Side-chain swaps in a nanobody against a secreted protein

The target is a secreted protein, or possibly one domain of it: MKLLSSILISCALFSGIAQASSSQAWNEQRQQMLKACLTASQFKNAHARGKPAEFDDQAGMSALLIEGVYPQKHMQQRTGTELCLYDRQHQRAFVSEWSPEAK

The starting binder is a nanobody: QVQLVESGGGLVQAGGSLRLSCAASGYTSGILFTGWYRQAPGKERELVAGISWSGSRTYYADSVKGRFTISRDNAKNTVYLQMNSLKPEDTAVYYCAAVSLRDDLELYWGQGTQVTVSS

Predicted starting complex, target first:
Amino acid sequence: MKLLSSILISCALFSGIAQASSSQAWNEQRQQMLKACLTASQFKNAHARGKPAEFDDQAGMSALLIEGVYPQKHMQQRTGTELCLYDRQHQRAFVSEWSPEAK
Amino acid sequence: QVQLVESGGGLVQAGGSLRLSCAASGYTSGILFTGWYRQAPGKERELVAGISWSGSRTYYADSVKGRFTISRDNAKNTVYLQMNSLKPEDTAVYYCAAVSLRDDLELYWGQGTQVTVSS
């Protein structure tokens, strides 16, 4: 099972709803999502990985992968990944931890 | 591949409580997020509570914070929404939703359960 390759979701949904906005509005909307996701992340040096994915319109939610460095000293500067879910209606991010033992 | 079945809805007086359940079946080992949405007639579907796979991260909409509690029991593949101090404004169809990863990130919906709060 190629979980890691599949988790890098780039525009596969072809929703395009957010990209149909004017260039300035699209940029501001993307910046707000990125800011919310990075603020919600627990990582040091957190950054987005890849492009946001859109779910169907009723969910009102975008998904964004966040990469960064675990802040705890015992993690020895290991990098990690989080799934950020951005609620467009309330303009809030929810971060779900990527657990390597999620089975 | 993931099936979600909600239960626990019904008619309740204002100030009362209900506990909703969302039982997941099928490919449940890939679920990363489970949330409760609600949709009142003529309104958009709204995320009201969410929980990460581990249960360590939770989300609540401002309108339900302090009254609703989301929790999970991974042994039963079930997520709960405890709804206290219910108001007529909480009347809606409540939907369970899950984000799962197998090959790609996918979103699954339950069929919904009606909650009606009488004044």

Numbering runs sequentially along each chain, without an antibody scheme. The site centers on target strands bearing Met61, Ala63, Leu65, Leu83, Leu85 and Phe94, with Phe55 and Trp98 on loops. Around this nonpolar surface lie the target's polar Asp56, Gln58, Asp87, His90 and Arg92. The binder meets it with its three loops, CDR1 to CDR3, and part of its framework.

All structures and outcomes here come from a structural model, so the effects are plausible predictions that no experiment has checked. Each variant is made from, and compared with, the best design so far, called the incumbent. Swaps are always in the binder.

The first variant combines Leu32Ile, Leu101Ala, Arg102Asp and Asp104Gly, and it comes out far behind in the prediction, without a reliable pose. In the starting binder, Leu32 in CDR1 rests on target Leu83 and Trp98, and Leu101 in CDR3 also leans on that tryptophan. Disturbing both could be costly, but the charge changes at 102 and 104 may contribute too.

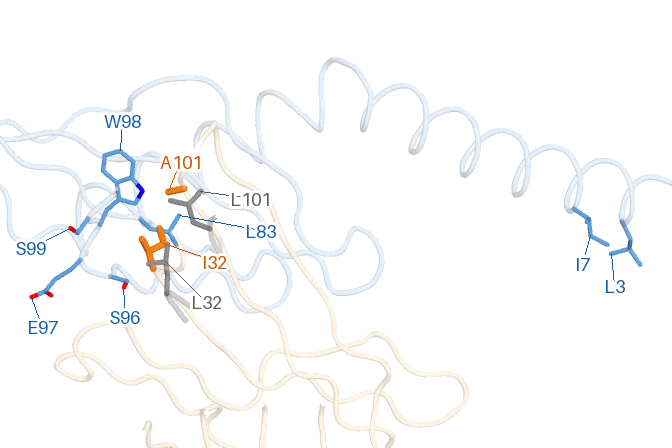
Leu32Ile and Leu101Ala near target Leu83 and Trp98, with old side chains in gray, new ones in orange and target residues in blue. The close-ups each come from a single predicted structure, whose polar contacts are dashed; the text goes by what most predictions agree on, which may be fewer bonds.

Val99Ile, in CDR3, is favored by the calculation and becomes the incumbent. Isoleucine lies against target Phe55 and Leu85, just as valine does, and binder Glu46 gains a hydrogen bond to target His90. The extra carbon probably fills the nonpolar space better while preserving valine's branched shape.

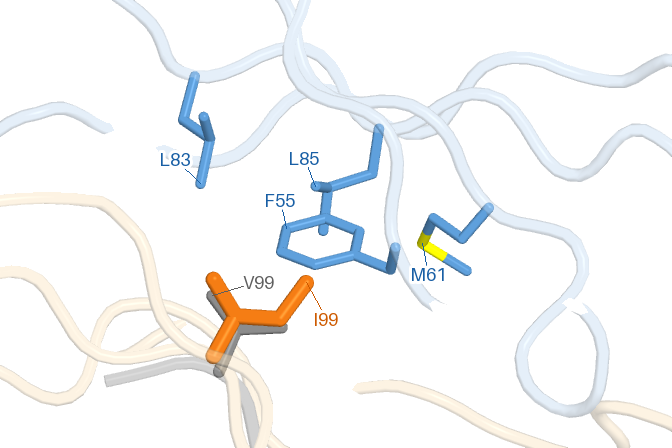
Val99Ile among target Phe55, Met61, Leu83 and Leu85.

Ser56Arg, in CDR2, comes out behind. Arginine might seem a natural partner for target Glu97, but like the serine it only grazes that residue and forms no salt bridge. Elsewhere, some packing is gained, while hydrogen bonds from binder Tyr37 to the target's Ala59 backbone and from binder Glu46 to target His90 disappear.

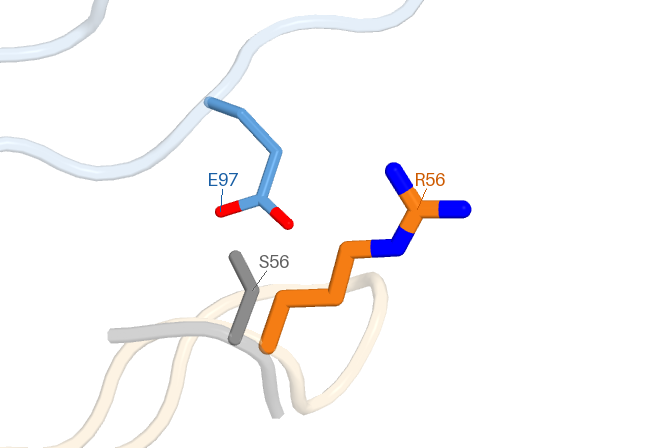
Ser56Arg beside target Glu97.

Ser54Pro with Leu107Phe comes out about level, so the incumbent stays. In CDR2, proline trades serine's hydrogen bonds to target Glu97 for packing, and binder Ser52 loses its bond to the same glutamate. In CDR3, phenylalanine keeps target Phe55 and adds Ala59. The gains and losses may cancel, or neither may matter much.

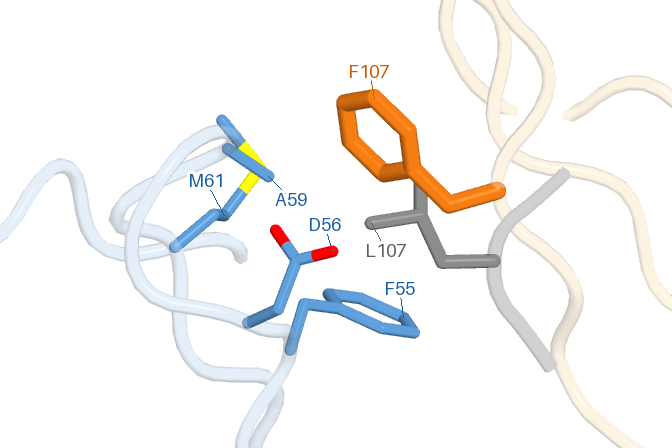
Leu107Phe near target Phe55, Asp56, Ala59 and Met61.

The calculation strongly disfavors Ser29Lys with Ile99Met and finds no dependable placement for the binder. Ser29 in CDR1 only brushes the target's C-terminal tail, whereas Ile99 sits on target Phe55 and Leu85. A long, flexible methionine fitting poorly there is the likelier cause, though the lysine cannot be excluded.

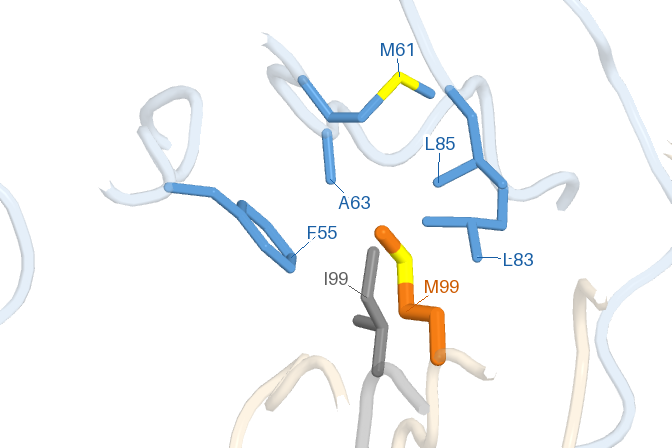
Ile99Met among target Phe55, Met61, Ala63, Leu83 and Leu85.

Leu32Phe, Ser54Gly, Tyr59Leu and Leu107Arg together fall far behind in the prediction, with the pose unresolved. The swaps enlarge the binder side chain against target Leu83 and Trp98, remove a hydroxyl bonded to target Glu97, take a ring off target Phe94 and put a charge where leucine meets target Phe55. Any of these could hurt.

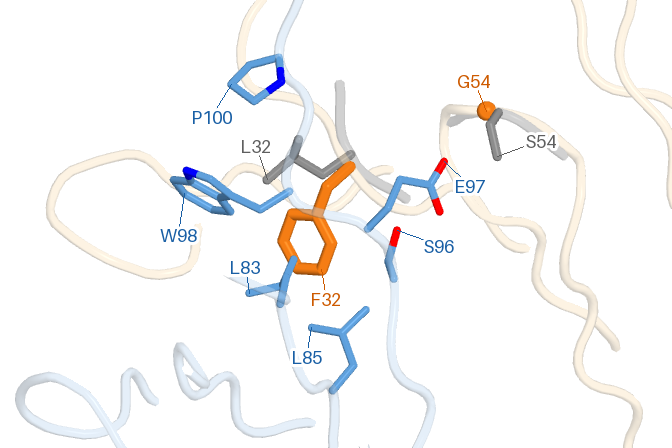
Leu32Phe and Ser54Gly, laid onto the incumbent's pose, near target Leu83, Ser96, Glu97 and Trp98.

Trp53Gly with Leu101His comes out ahead, and both swaps are carried forward. The CDR2 tryptophan makes only glancing contact with the target, so little is given up with it. Histidine keeps leucine's contact with target Trp98 and adds Pro100, while binder Leu105 now reaches Trp98 as well. Better packing around that ring may explain the gain, although neither swap is tested alone.

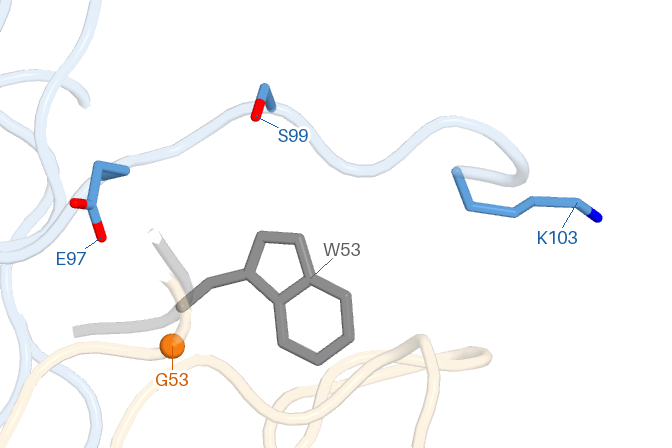
Trp53Gly near target Glu97, Ser99 and Lys103.

Asp103Gly leaves the prediction essentially unchanged and is not kept. Neither residue at this CDR3 position touches the target consistently, which fits the lack of effect.

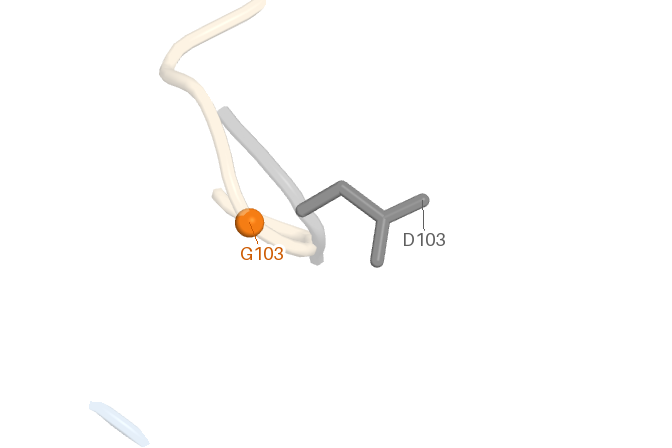
Asp103Gly, with no target residue close enough to be drawn.

Gly30Ser, Leu32Val, Arg57Lys and Leu105Phe are favored as a group and make the new incumbent. Leu105 in CDR3 touches target Phe55, Leu83 and Trp98; phenylalanine keeps these and extends to Ala53, Ala63 and Leu65. A broad ring covering more nonpolar surface is a plausible source of the gain, though it is not isolated here.

Among the accompanying swaps, binder Val32 keeps target Leu83 but gives up Trp98 and a backbone hydrogen bond to Ser96. Binder Lys57 preserves arginine's contact with target Phe94 and its bond to the Val95 backbone. Binder position 30 stays clear of the target, and framework Arg45 gains a backbone hydrogen bond to target Gln89.

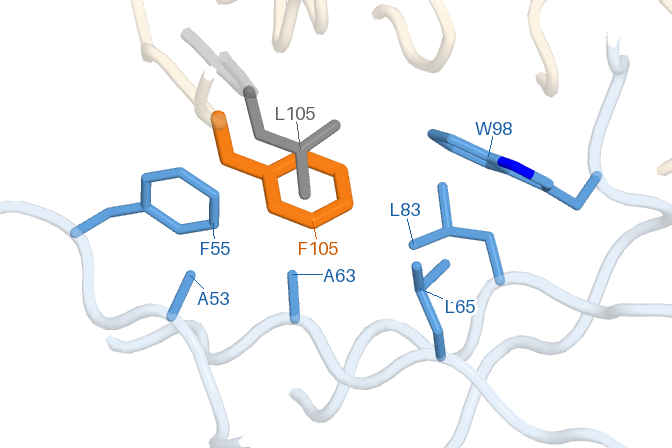
Leu105Phe among target Ala53, Phe55, Ala63, Leu65, Leu83 and Trp98.

His101Gln with Leu107Val is heavily disfavored. Glutamine retains target Trp98, adds Ala102 and bonds to the Ser99 backbone, while valine adds target Asp56 and Ala59 to Phe55. However, binder Ile99 loses target Leu85 and binder Phe105 loses target Ala53. New contacts at the rim apparently do not make up for looser central packing.

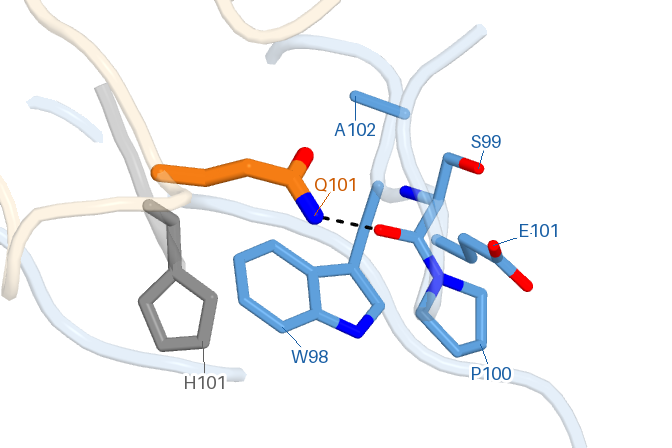
His101Gln beside target Trp98, Ser99, Pro100 and Ala102.

Phe33Leu with Leu107Asn ends up far behind, and the model cannot settle on a pose. In the incumbent, Phe33 in CDR1 spans target Met61, Leu85 and Phe94. Leucine offers less surface to that cluster, and asparagine brings a polar amide to the spot beside target Phe55, so both may weaken nonpolar packing.

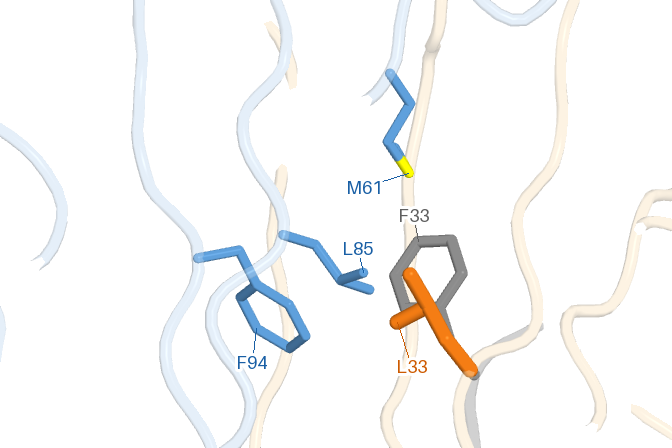
Phe33Leu, laid onto the incumbent's pose, near target Met61, Leu85 and Phe94.

The prediction puts Ser29Asp with Ile99Phe far behind. Aspartate only skims target Lys103. The new phenylalanine keeps target Phe55 but meets Met61 in place of Leu85, while binder Phe33 loses Met61. This suggests that the larger ring intrudes on its neighbor's space, although the aspartate's share is unknown.

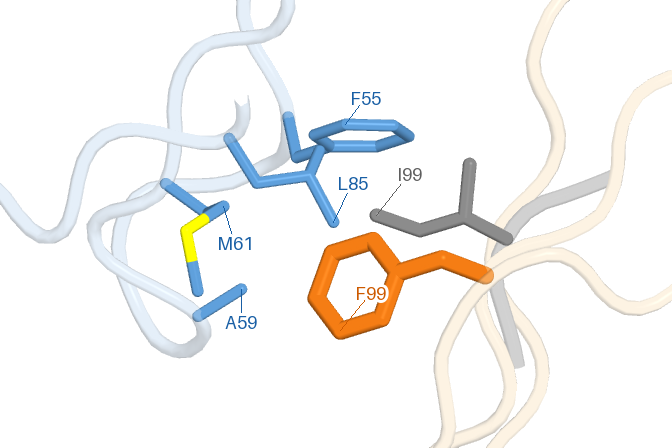
Ile99Phe among target Phe55, Ala59, Met61 and Leu85.

Phe33Tyr is strongly disfavored by the calculation. The ring still lies on target Leu85 and Phe94 but loses Met61, and binder Tyr37 and Arg45 lose their hydrogen bonds to target Ala59 and Gln89. Only a hydroxyl has been added. It probably finds neither room nor a partner in this nonpolar cluster and nudges the binder out of place.

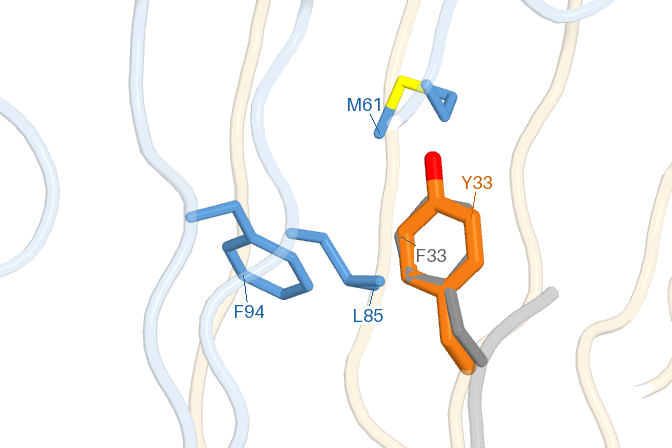
Phe33Tyr against target Met61, Leu85 and Phe94.

Ile99Gln with Arg102Lys comes out far behind, yielding no trustworthy pose. The lysine conserves the charge at a binder position that scarcely meets target Lys103. Suspicion therefore falls on glutamine, whose amide would be poorly satisfied against target Phe55 and Leu85.

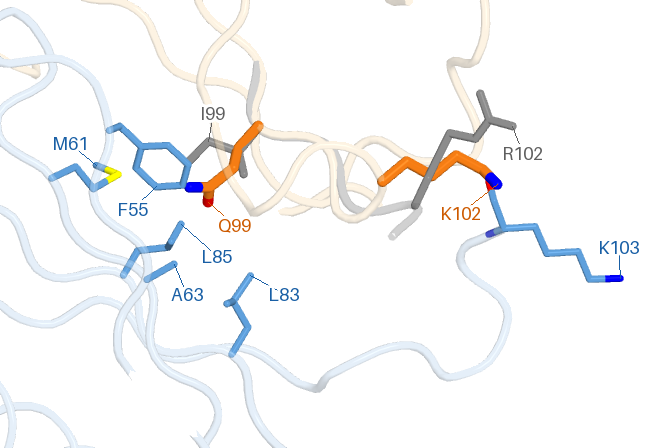
Ile99Gln and Arg102Lys, laid onto the incumbent's pose, with target Phe55, Leu85 and Lys103.

Phe105Tyr trails the incumbent by a wide margin in the prediction. Tyrosine keeps most of phenylalanine's contacts but loses target Leu65, and binder Arg45 loses its bond to target Gln89. As at binder position 33, the likely problem is a hydroxyl entering a snug, nonpolar space.

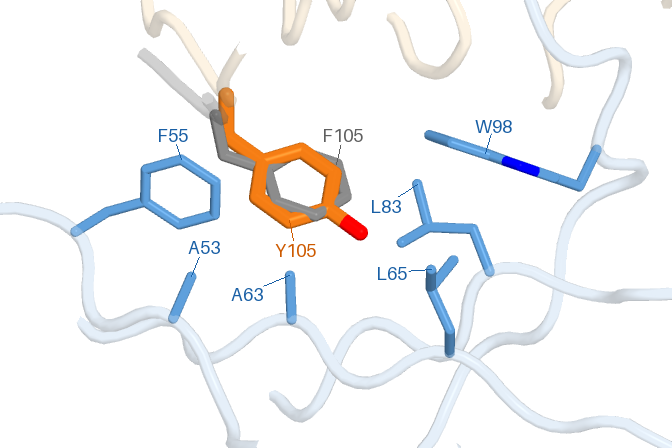
Phe105Tyr among target Ala53, Phe55, Ala63, Leu65, Leu83 and Trp98.

Tyr59Leu, His101Tyr, Glu106Ile and Leu107Val are strongly disfavored together. Tyr59 in CDR2 hydrogen bonds to target Asp87 and His90 and lies against Arg92 and Phe94; leucine keeps only Phe94. Binder Tyr101 and Val107 retain their predecessors' partners and add others, and binder position 106 has little contact either way. Losing the Tyr59 bonds is a reasonable explanation, but Leu107Val also appears in an earlier variant that falls far behind.

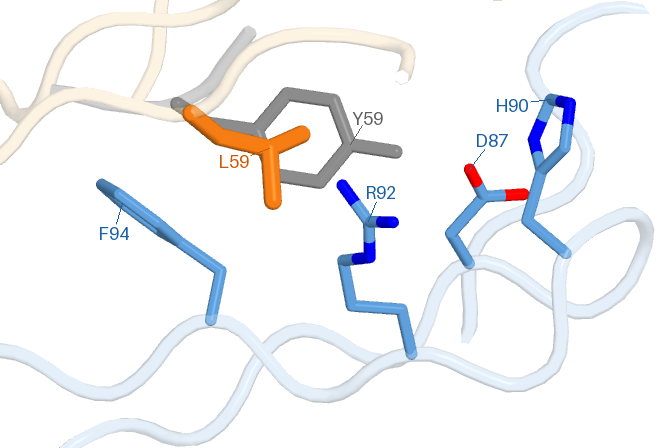
Tyr59Leu near target Asp87, His90, Arg92 and Phe94.

Val32Leu, Ile99Val, Ser100Ala and Phe105Leu come out behind, with three of the swaps restoring starting residues. Binder Leu32 regains target Trp98 and the Ser96 backbone bond, and binder position 100 stays out of contact. But binder Val99 loses target Leu85, and binder Leu105 holds only target Phe55 and Leu83. Thinner CDR3 packing seems to outweigh what CDR1 recovers.

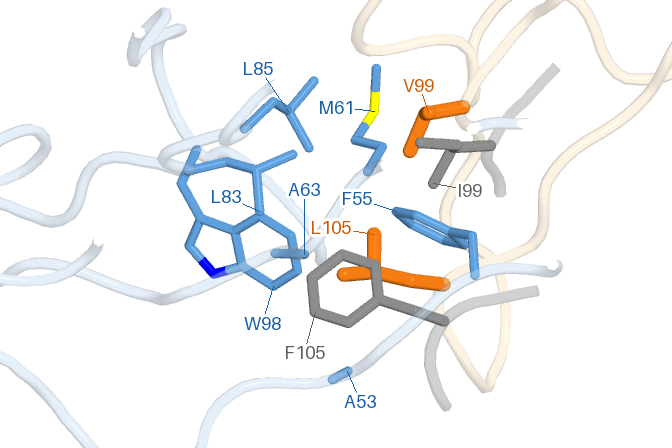
Phe105Leu and Ile99Val near target Ala53, Phe55, Ala63, Leu83, Leu85 and Trp98.

The calculation disfavors Ser30Trp, Val32Ala, Phe105Leu and Leu107Met. Tryptophan reaches target Glu101, and methionine adds target Ala59. Meanwhile alanine leaves target Leu83, making only a backbone bond to Ser96, and binder Leu105 gives up target Ala53, Ala63 and Leu65. Here too, peripheral gains appear not to repay the loss of nonpolar packing.

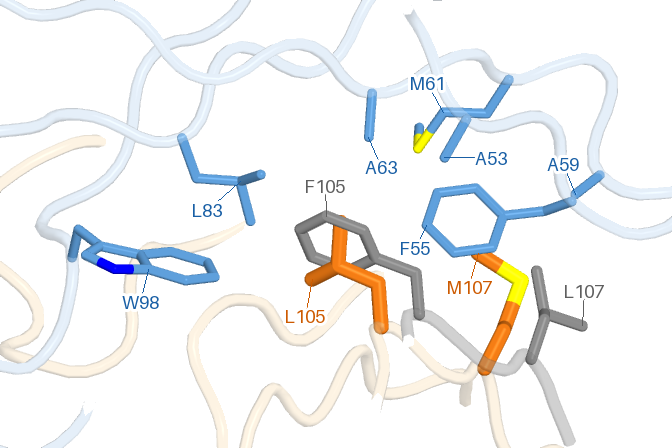
Phe105Leu and Leu107Met near target Ala53, Phe55, Ala59, Ala63, Leu83 and Trp98.

Ser29Pro, Phe33Ile, Ile99Thr and Leu107Ile land far behind in the prediction, with no convincing pose. Binder positions 33 and 99 both rest on target Leu85, and this variant removes the ring from one and makes the other smaller and more polar. That could suffice, though the other swaps may add to it.

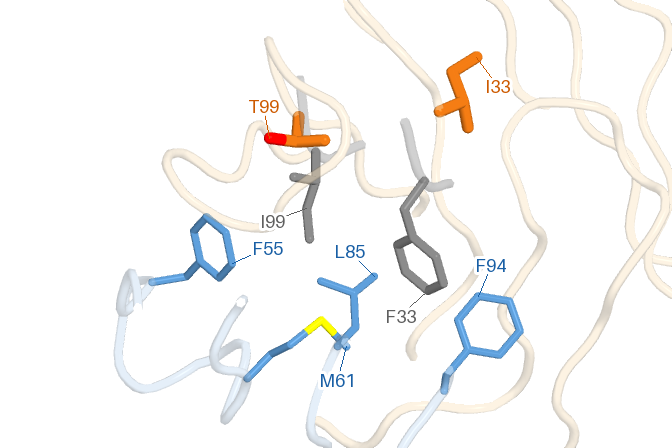
Phe33Ile and Ile99Thr, laid onto the incumbent's pose, near target Phe55, Met61, Leu85 and Phe94.

The best design overall carries Gly30Ser, Leu32Val, Trp53Gly, Arg57Lys, Val99Ile, Leu101His and Leu105Phe. It comes out far ahead of the start in the prediction, and its interface is modelled with confidence.

Its sequence is: QVQLVESGGGLVQAGGSLRLSCAASGYTSSIVFTGWYRQAPGKERELVAGISGSGSKTYYADSVKGRFTISRDNAKNTVYLQMNSLKPEDTAVYYCAAISHRDDFELYWGQGTQVTVSS

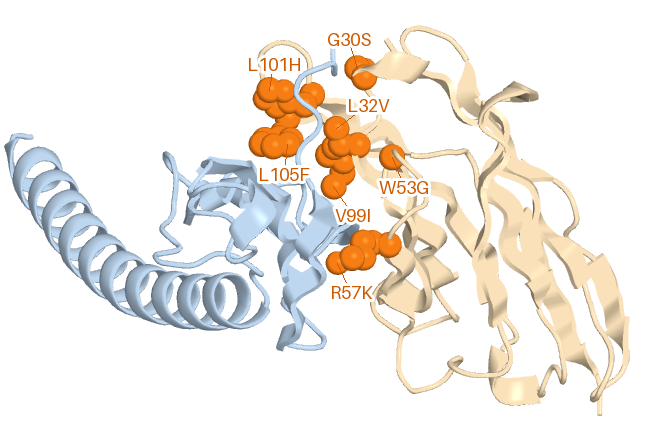
The whole final complex, with the target in pale blue, the binder in pale orange and side chains that differ from the start as orange spheres.

For this target, the predictions favor closely fitted nonpolar side chains at the center. Binder position 33 does best with phenylalanine against target Met61, Leu85 and Phe94, and position 99 with isoleucine against target Phe55 and Leu85. Position 105 suits phenylalanine, reaching from target Phe55 and Trp98 to Ala63 and Leu65. The evidence is cleanest for these positions, since each is tested by a single swap. More tentatively, the favored design has valine at 32 on target Leu83, histidine at 101 on target Trp98 and leucine at 107 on target Phe55.

Around that center, the predictions favor keeping the polar anchors. Binder Tyr59 bonds to target Asp87 and His90, and binder Lys57 to the target's Val95 backbone. In the framework, which is never varied, Tyr37, Arg45, Glu46, Asp62 and Trp109 engage target Ala59, Gln89, His90, Arg92 and Asp56, respectively. Binder positions 53 and 103 tolerate glycine.

The calculations argue against a ring hydroxyl at binder position 33 or 105 and against arginine at 56. From combined swaps, they also suggest avoiding polar or longer side chains at 99, smaller ones at 33 or 105, and any trade of central packing for extra contacts at the rim.